A minibinder for a polysaccharide biosynthesis domain-containing protein

A surface that mixes nonpolar side chains with lysines, arginines and glutamates poses a double problem: a partner must cover the greasy groups without stripping water from charges it cannot pair. The site studied here, on a polysaccharide biosynthesis domain-containing protein from Bilateria, presented such a mixture across helices, strands and loops.

The target sequence, possibly one domain of the protein, was: MASSISQDLGLGSLNVNEQMAAASVLSKPADEFGNSEEIEMQWAVKAYGHAETYFNLICAVEPKLLRLTPYDDVIYQKFRAEFPDDKVAVLNQDIIKSKENKEKWRPFCESFKGIVDEYNFASLIRTDCTGEYSEANTFVVPKIQFLAFEIARNREGHNSELREKFNKKKAS

The starting minibinder, of 82 residues, was: SEKERQRRRDKRKLERLYRRFRRLREEGADPREIDRALDALMAQILHVDLMDDLFDEDPRIQEIAADAEEYYLSVLRKHGFR

The two are predicted to dock like this:
């Protein structure tokens, strides 16, 4: 049942970023409706719906083949130029938020202002790429940082085990 | 310097967003209005945390971030986040 949101919307040619935007629209902000059971569920922050859509996608298809944005090549090239040896399989929130790492992340993130839509919006990222989204395995980062880590995880093979681990029906 | 002026603007914006968020919660405002205030606050926290050096230097900002992040997680848990 990979990319079911994409299929439901008839958006089969869209990249993951465009599919994530469509999923956010389907979750509708609470400010557009009065109080109801549906609206209360929809006023959970948009990042949760994005995370579910993304996780389903990387479990359904080979992650090395995914393109998350039109700018994936530039994001990945710049990420590895600035962070050549940083590990992406298991992230350390304390290290990422350290003063030393923030000095490198700030210019990286700012260089995509006006290029990547919503580059600084809250996104949920898995701490350990071998696990699913859960409170213990999730933290919040700007969207552009999420893209940098996940594009690297996908291209460098760190997400490729998820399909067998979480979707055995489709294991070859 | 321009950096110092931007940091002061960023802190003033964070304080304004936090005061609005806290006021709405204390008044028991419409949950939709509280949620919009929370989203705006979280985006500014991420900005000062990762895009500005104010977070590490200012205990008041750390206090605001801790309060907002705990509320943010409580909303996710209530509405299906495992």
């Amino acid at each position: 049942m990979a990319s079911s949101i994409s299929q439901d919307l008839g958006l089969g040619s869209l990249n993951v970023n465009e599919q994530m935007a469509a999923a956010s629209v389907l979750s509708k902000p609470a400010d557009e409706f009065g109080n109801s059971e549906e609206i209360e569920m929809q006023w959970a922050v948009k990042a949760y719906g994005h995370a579910e859509t993304y996780f389903n996608l990387i479990c359904a298809v080979e992650p090395k083949l995914l393109r998350l944005t039109p700018y994936d090549d530039v994001i990945y090239q710049k990420f590895r130029a600035e962070f050549p040896d940083d590990k992406v399989a298991v992230l350390n929130q304390d290290i990422i938020k350290s003063k030393e790492n923030k000095e490198k992340w700030r210019p990286f993130c700012e260089s995509f202002k006006g290029i990547v839509d919503e580059y600084n919006f809250a996104s949920l990222i898995r701490t350990d790429c071998t696990g699913e989204y859960s409170e213990a395995n999730t933290f919040v980062v700007p969207k552009i940082q999420f893209l940098a880590f996940e594009i690297a995880r996908n291209r460098e093979g760190h997400n490729s085990e998820l399909r067998e681990k979480f979707n055995k029906k489709k294991a070859s | 310097s321009e950096k110092e002026r931007q940091r002061r603007r960023d802190k003033r914006k964070l304080e304004r967003l936090y005061r609005r968020f806290r006021r709405l919660r204390e008044e028991g405002a419409d949950p939709r209005e509280i949620d919009r205030a929370l989203d705006a606050l979280m985006a500014q926290i991420l900005h000062v945390d990762l895009m500005d050096d104010l977070f590490d230097e200012d205990p008041r900002i750390q206090e605001i971030a801790a309060d907002a992040e705990e509320y943010y997680l409580s909303v996710l848990r209530k509405h299906g986040f495992r």

All structures were computed rather than measured, and each change in binding reflects how a structure prediction model rated that variant's interface. Each variant was made from the running best, initially the starting design.

The first variant was R36K/D53L/R82A. In the binder, Arg36 had no stable contact, Asp53 grazed the target's Arg106, and Arg82 shared a backbone hydrogen bond with the target's Glu135. The calculation disfavored the combination. It could not place this binder reliably, leaving the cause unresolved.

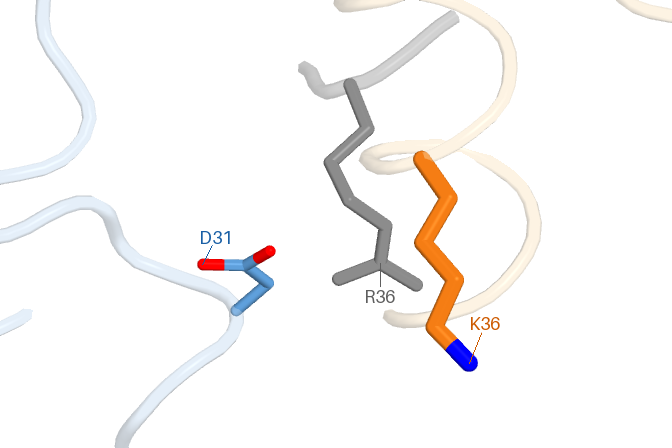
R36K laid onto the earlier pose near target Asp31, with the old side chain gray, the new one orange and the target residue blue. Dashes in these pictures mark polar contacts in a single prediction; the discussion ignores those that don't recur across predictions.

R32M/D35P/R77K changed binder residues that, respectively, brushed the target's Ile39, lay against its Trp43 and paired with its Glu135. Predicted binding was about the same. In a shifted pose, Met32 and Pro35 both rested on target Ile39 and Lys77 kept the salt bridge, but the added contact brought no net benefit.

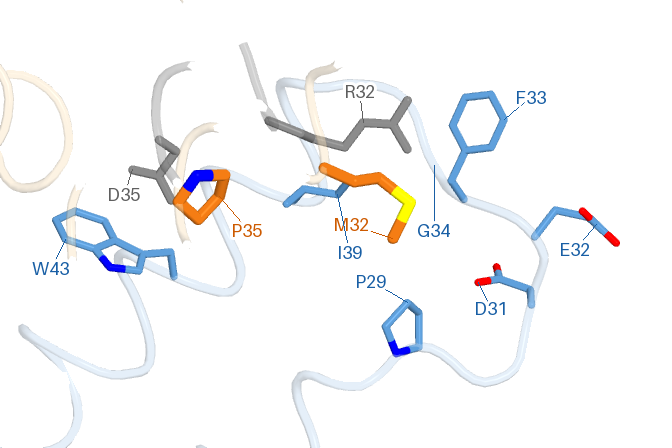
R32M/D35P with target residues including Phe33, Ile39 and Trp43.

L50I altered a leucine that lay against the target's Pro142. The calculation had no clear preference. Although the pose moved, isoleucine retained that contact and formed a backbone hydrogen bond to target Arg106, suggesting that either aliphatic shape could fit.

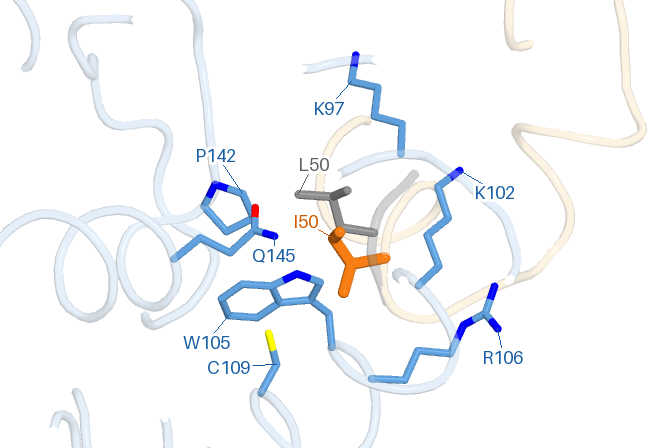
L50I among target Trp105, Arg106, Cys109 and Pro142.

D39N/L50F replaced the same leucine, together with a binder aspartate that had no regular partner. This variant was predicted to bind more weakly. No dependable pose emerged; the ring may have been too bulky, but the lost charge could also have mattered.

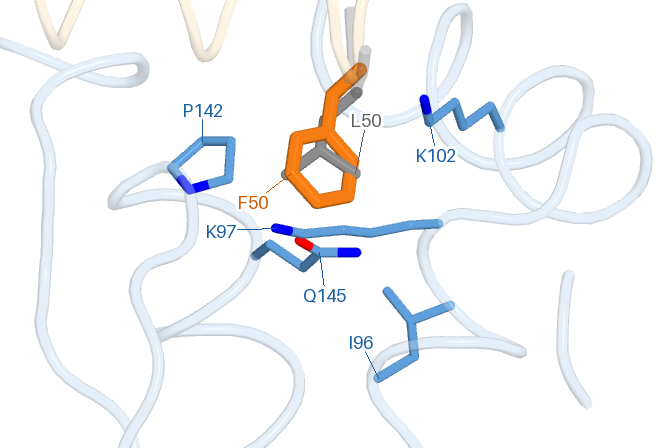
L50F near target Lys97, Lys102 and Pro142.

V75Y enlarged a valine that only skimmed the target's Ala44. The mutation was disfavored by the calculation. The binder's placement became uncertain, possibly because tyrosine lacked room beside the target helix.

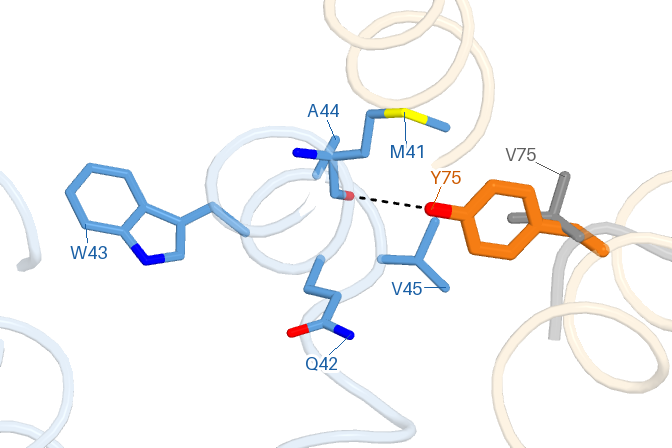
V75Y beside target Met41, Trp43 and Ala44.

D35Y/F81L exchanged the aspartate against target Trp43 and a phenylalanine touching target Tyr48, Leu124, Ser134, Glu135 and Thr138. The pair was predicted to bind more tightly and became the running best. Tyr35 lay against the target's Trp43 and Glu40 and hydrogen-bonded to the latter, while Leu81 retained contact with Tyr48 and Ser134. The pose shifted, bringing binder Pro31 and Arg32 onto target Ile39. A ring bearing a hydroxyl plausibly suited this mixed patch, although neither mutation was tested alone.

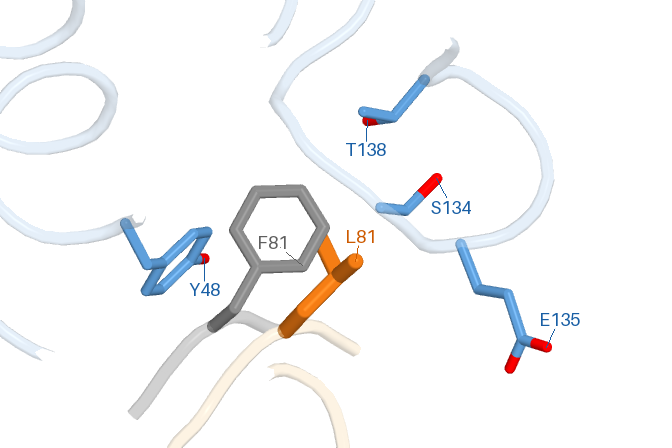
F81L, with the old binder laid onto the new pose, near target Tyr48, Ser134, Glu135 and Thr138.

Y35N/E57W replaced that tyrosine and a loop glutamate at the fringe of the target's Lys99. Weaker binding was predicted. Asn35 still touched target Trp43 but not Glu40, Trp57 found no lasting partner, and binder Asp53 lost its salt bridge to target Arg106. The missing polar contacts may have contributed.

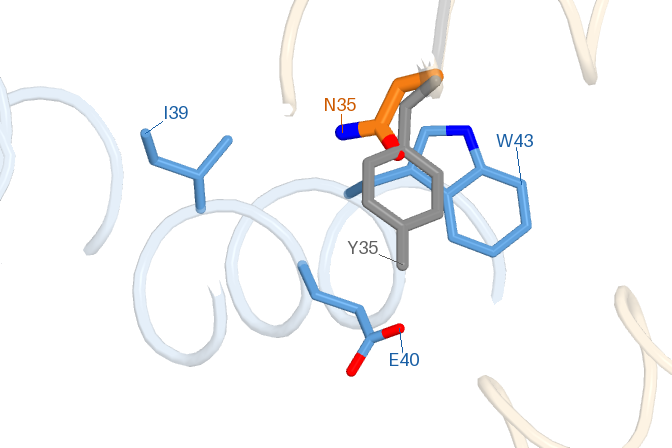
Y35N with target Ile39, Glu40 and Trp43.

Y35I/E57W/L76Y changed the same two positions plus a leucine seated on the target's Trp43, Ala44 and Leu124. The calculation disfavored it. Ile35 kept only target Trp43, while Tyr76 met target Leu124 and Tyr48, and binder Leu81 lost its hold on Tyr48. Both this variant and the previous one gave up the tyrosine's hydrogen bond, but both also carried E57W, so the causes could not be separated.

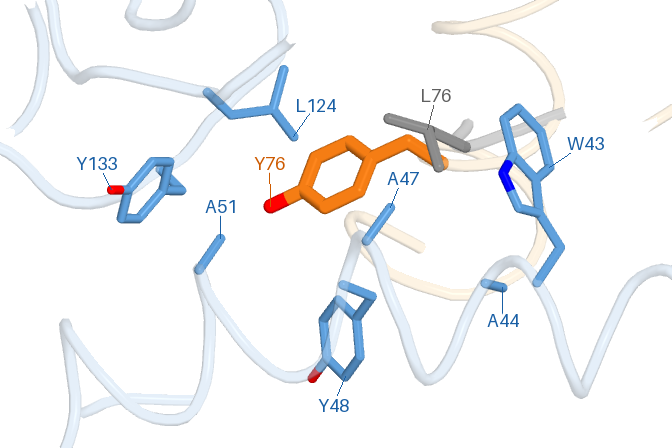
L76Y among target Trp43, Ala44, Tyr48 and Leu124.

L73Y acted on a third-helix leucine with no consistent target contact. It was predicted to bind far more tightly and was carried forward. Tyr73 reached the target's Leu124 and Glu135 and hydrogen-bonded to its Thr138, while binder Tyr72 and Leu76 gained packing. The longer side chain apparently spanned a gap, offering its ring to nonpolar surface and its hydroxyl to a polar partner.

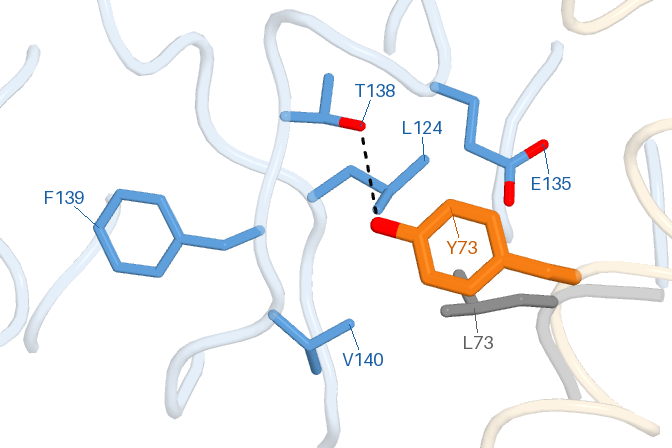
L73Y with target Leu124, Glu135 and Thr138.

K11L/D56E involved two binder residues that made no persistent contact. The calculation favored the pair, which joined the running best. Leu11 stayed off the interface, whereas Glu56 formed a salt bridge with target Lys97 and binder Leu50 settled against target Arg106. Glutamate's extra methylene may have supplied the reach, though its effect was not isolated.

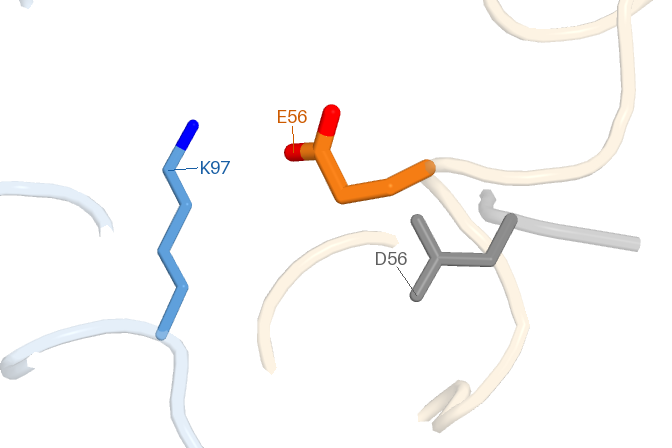
D56E with target Lys97.

In M51F/H79Y, the original methionine touched target Arg106 and made a backbone hydrogen bond to it; the histidine lay on target Glu40, Met41 and Ala44, hydrogen-bonding to the glutamate. The prediction was essentially unchanged, and neither mutation was retained here. Tyr79 reproduced the histidine's contacts, and Phe51 traded the hydrogen bond for contact with target Glu110, seemingly an even exchange.

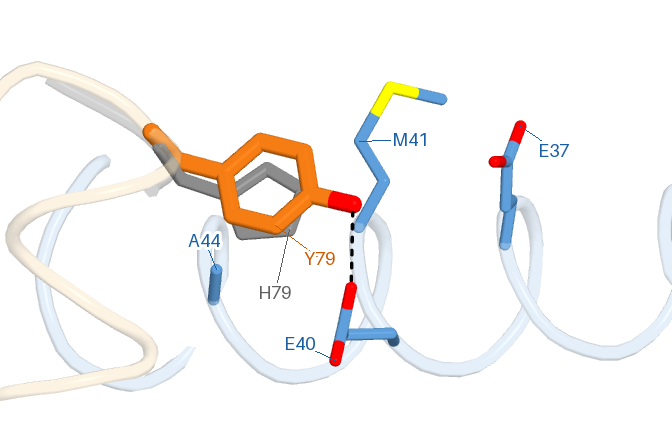
H79Y beside target Glu37, Glu40, Met41 and Ala44.

L46F/L81W enlarged two leucines, the first on the target's Ala122, Val140, Val141 and Pro142, the second on its Tyr48, Tyr133, Ser134 and Glu135. The variant was predicted to bind more weakly. The rings preserved most of those contacts, but binder Asp39, Asp49 and Tyr72 each lost an interaction, suggesting that the bulk disturbed the fit elsewhere.

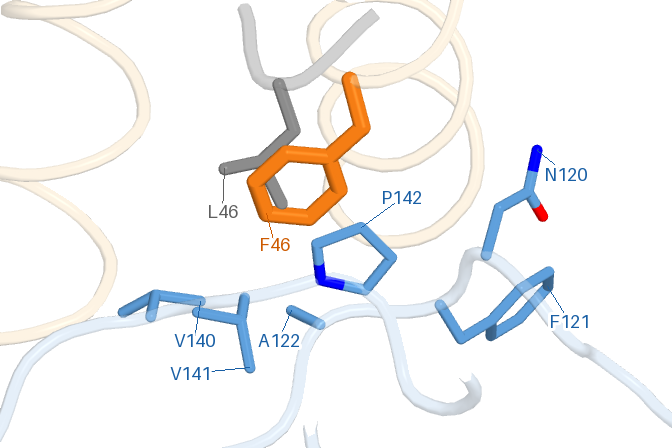
L46F among target Ala122, Val140, Val141 and Pro142.

L46Y/L81D put more polar groups in place of the same leucines. The calculation strongly disfavored this pair. Tyr46 held only target Pro142, and Asp81 had no stable partner. The cost of burying a hydroxyl in a nonpolar patch, and of placing a carboxylate near target Glu135, offered a likely explanation.

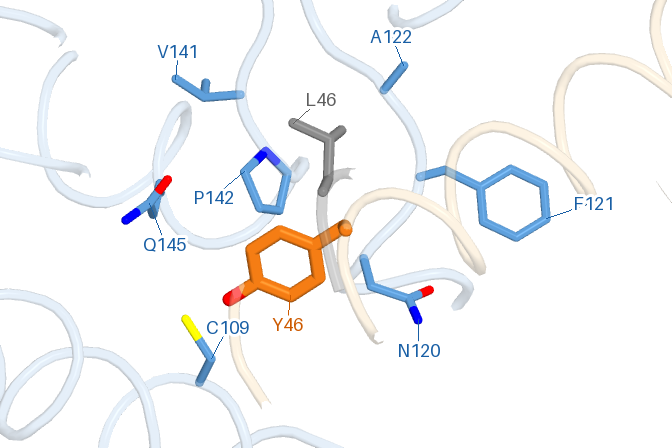
L46Y near target Ala122, Val141 and Pro142.

A40L/M51F/L54E changed the methionine on target Arg106 and two binder residues lacking regular contacts. Tighter binding was predicted, and all three mutations entered the running best. Phe51 lay along target Arg106 and Glu110, Leu40 grazed target Phe121, and binder Ala43 now rested on that ring; Glu54 remained free. Since M51F had appeared in a neutral variant, the packing around Phe121 was a plausible, unproven source of the gain.

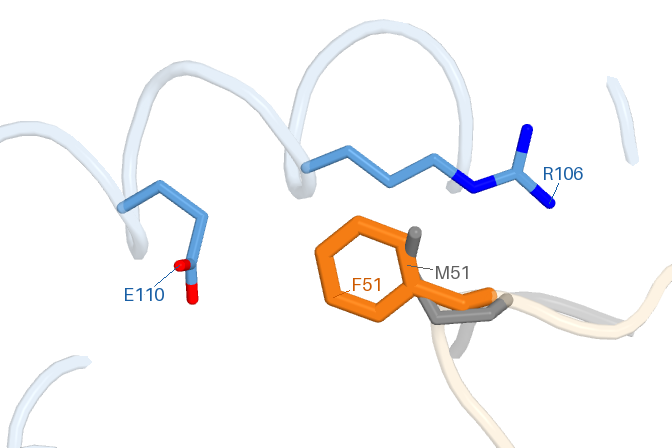
M51F with target Arg106 and Glu110.

R32K shortened a side chain resting on the target's Ile39. The calculation was largely indifferent. Lysine made the same contact, presumably through a similar hydrocarbon stem.

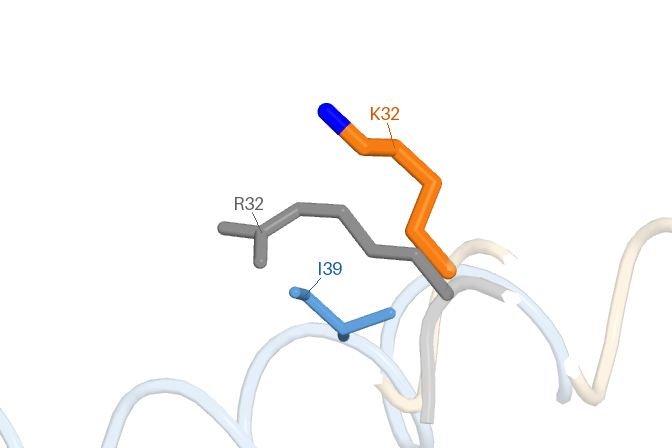
R32K beside target Ile39.

D53E lengthened an aspartate that was salt-bridged to target Arg106. Predicted binding hardly moved. Glu53 only brushed the target's Lys99 and Arg106, which suggested that the bridge contributed little on balance.

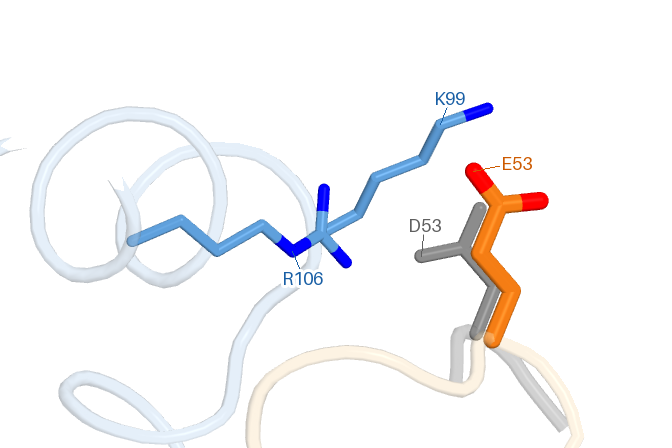
D53E with target Lys99 and Arg106.

K78M/G80Y replaced a lysine paired with target Glu40 and a loop glycine just within reach of target Tyr48. The variant was disfavored by the calculation. Tyr80 packed against Tyr48, but Met78 disengaged, and binder Tyr72 and Tyr73 both left target Leu124. Loss of the charge pair or of glycine's backbone freedom could have been responsible.

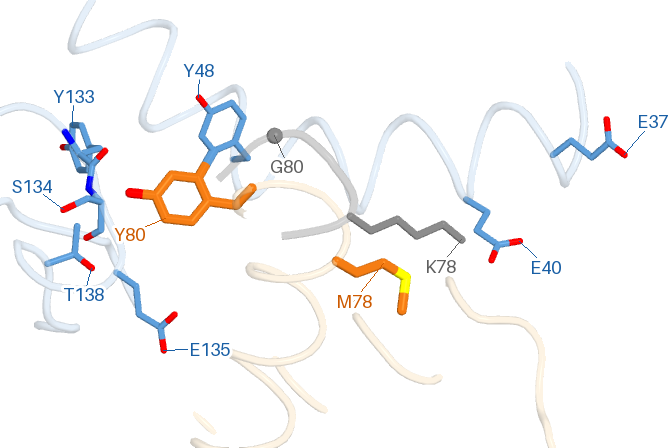
K78M/G80Y with target residues including Glu37, Glu40 and Tyr48.

The best design overall carried K11L/D35Y/A40L/M51F/L54E/D56E/L73Y/F81L and was predicted to bind far more tightly than the start. Its sequence was: SEKERQRRRDLRKLERLYRRFRRLREEGADPREIYRALDLLMAQILHVDLFDDEFEEDPRIQEIAADAEEYYYSVLRKHGLR

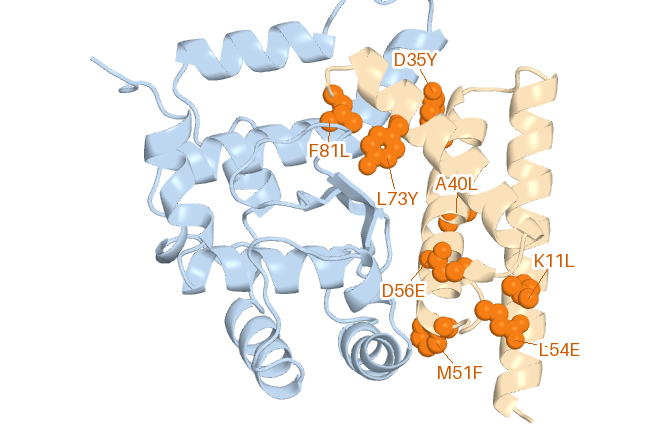
The final complex, with the target pale blue, the binder pale orange and side chains that differ from the start as orange spheres.

The predictions favored a binder whose second and third helices combined fitted nonpolar packing with polar partners. The clearest preference was for tyrosine at binder position 73, covering target Leu124 and bonding to Thr138. Tyrosine at 35, against target Trp43 and Glu40, was also supported, though only by combined mutations. Moderate aliphatic side chains suited binder positions 46, 50, 75, 76 and 81, whereas 32, 51 and 79 tolerated alternatives. Around these, binder Asp49 paired with target Lys97 and Lys102, binder Asp39 with target Lys46, and binder Arg77 and Lys78 with target Glu135 and Glu40, respectively. The calculations argued against aromatic bulk at binder position 75 and, less directly, at 46, 50, 76 and 80, against tryptophan at 81, and against removing Tyr35 or Lys78. They argued most strongly against replacing Leu46 and Leu81 together with polar residues.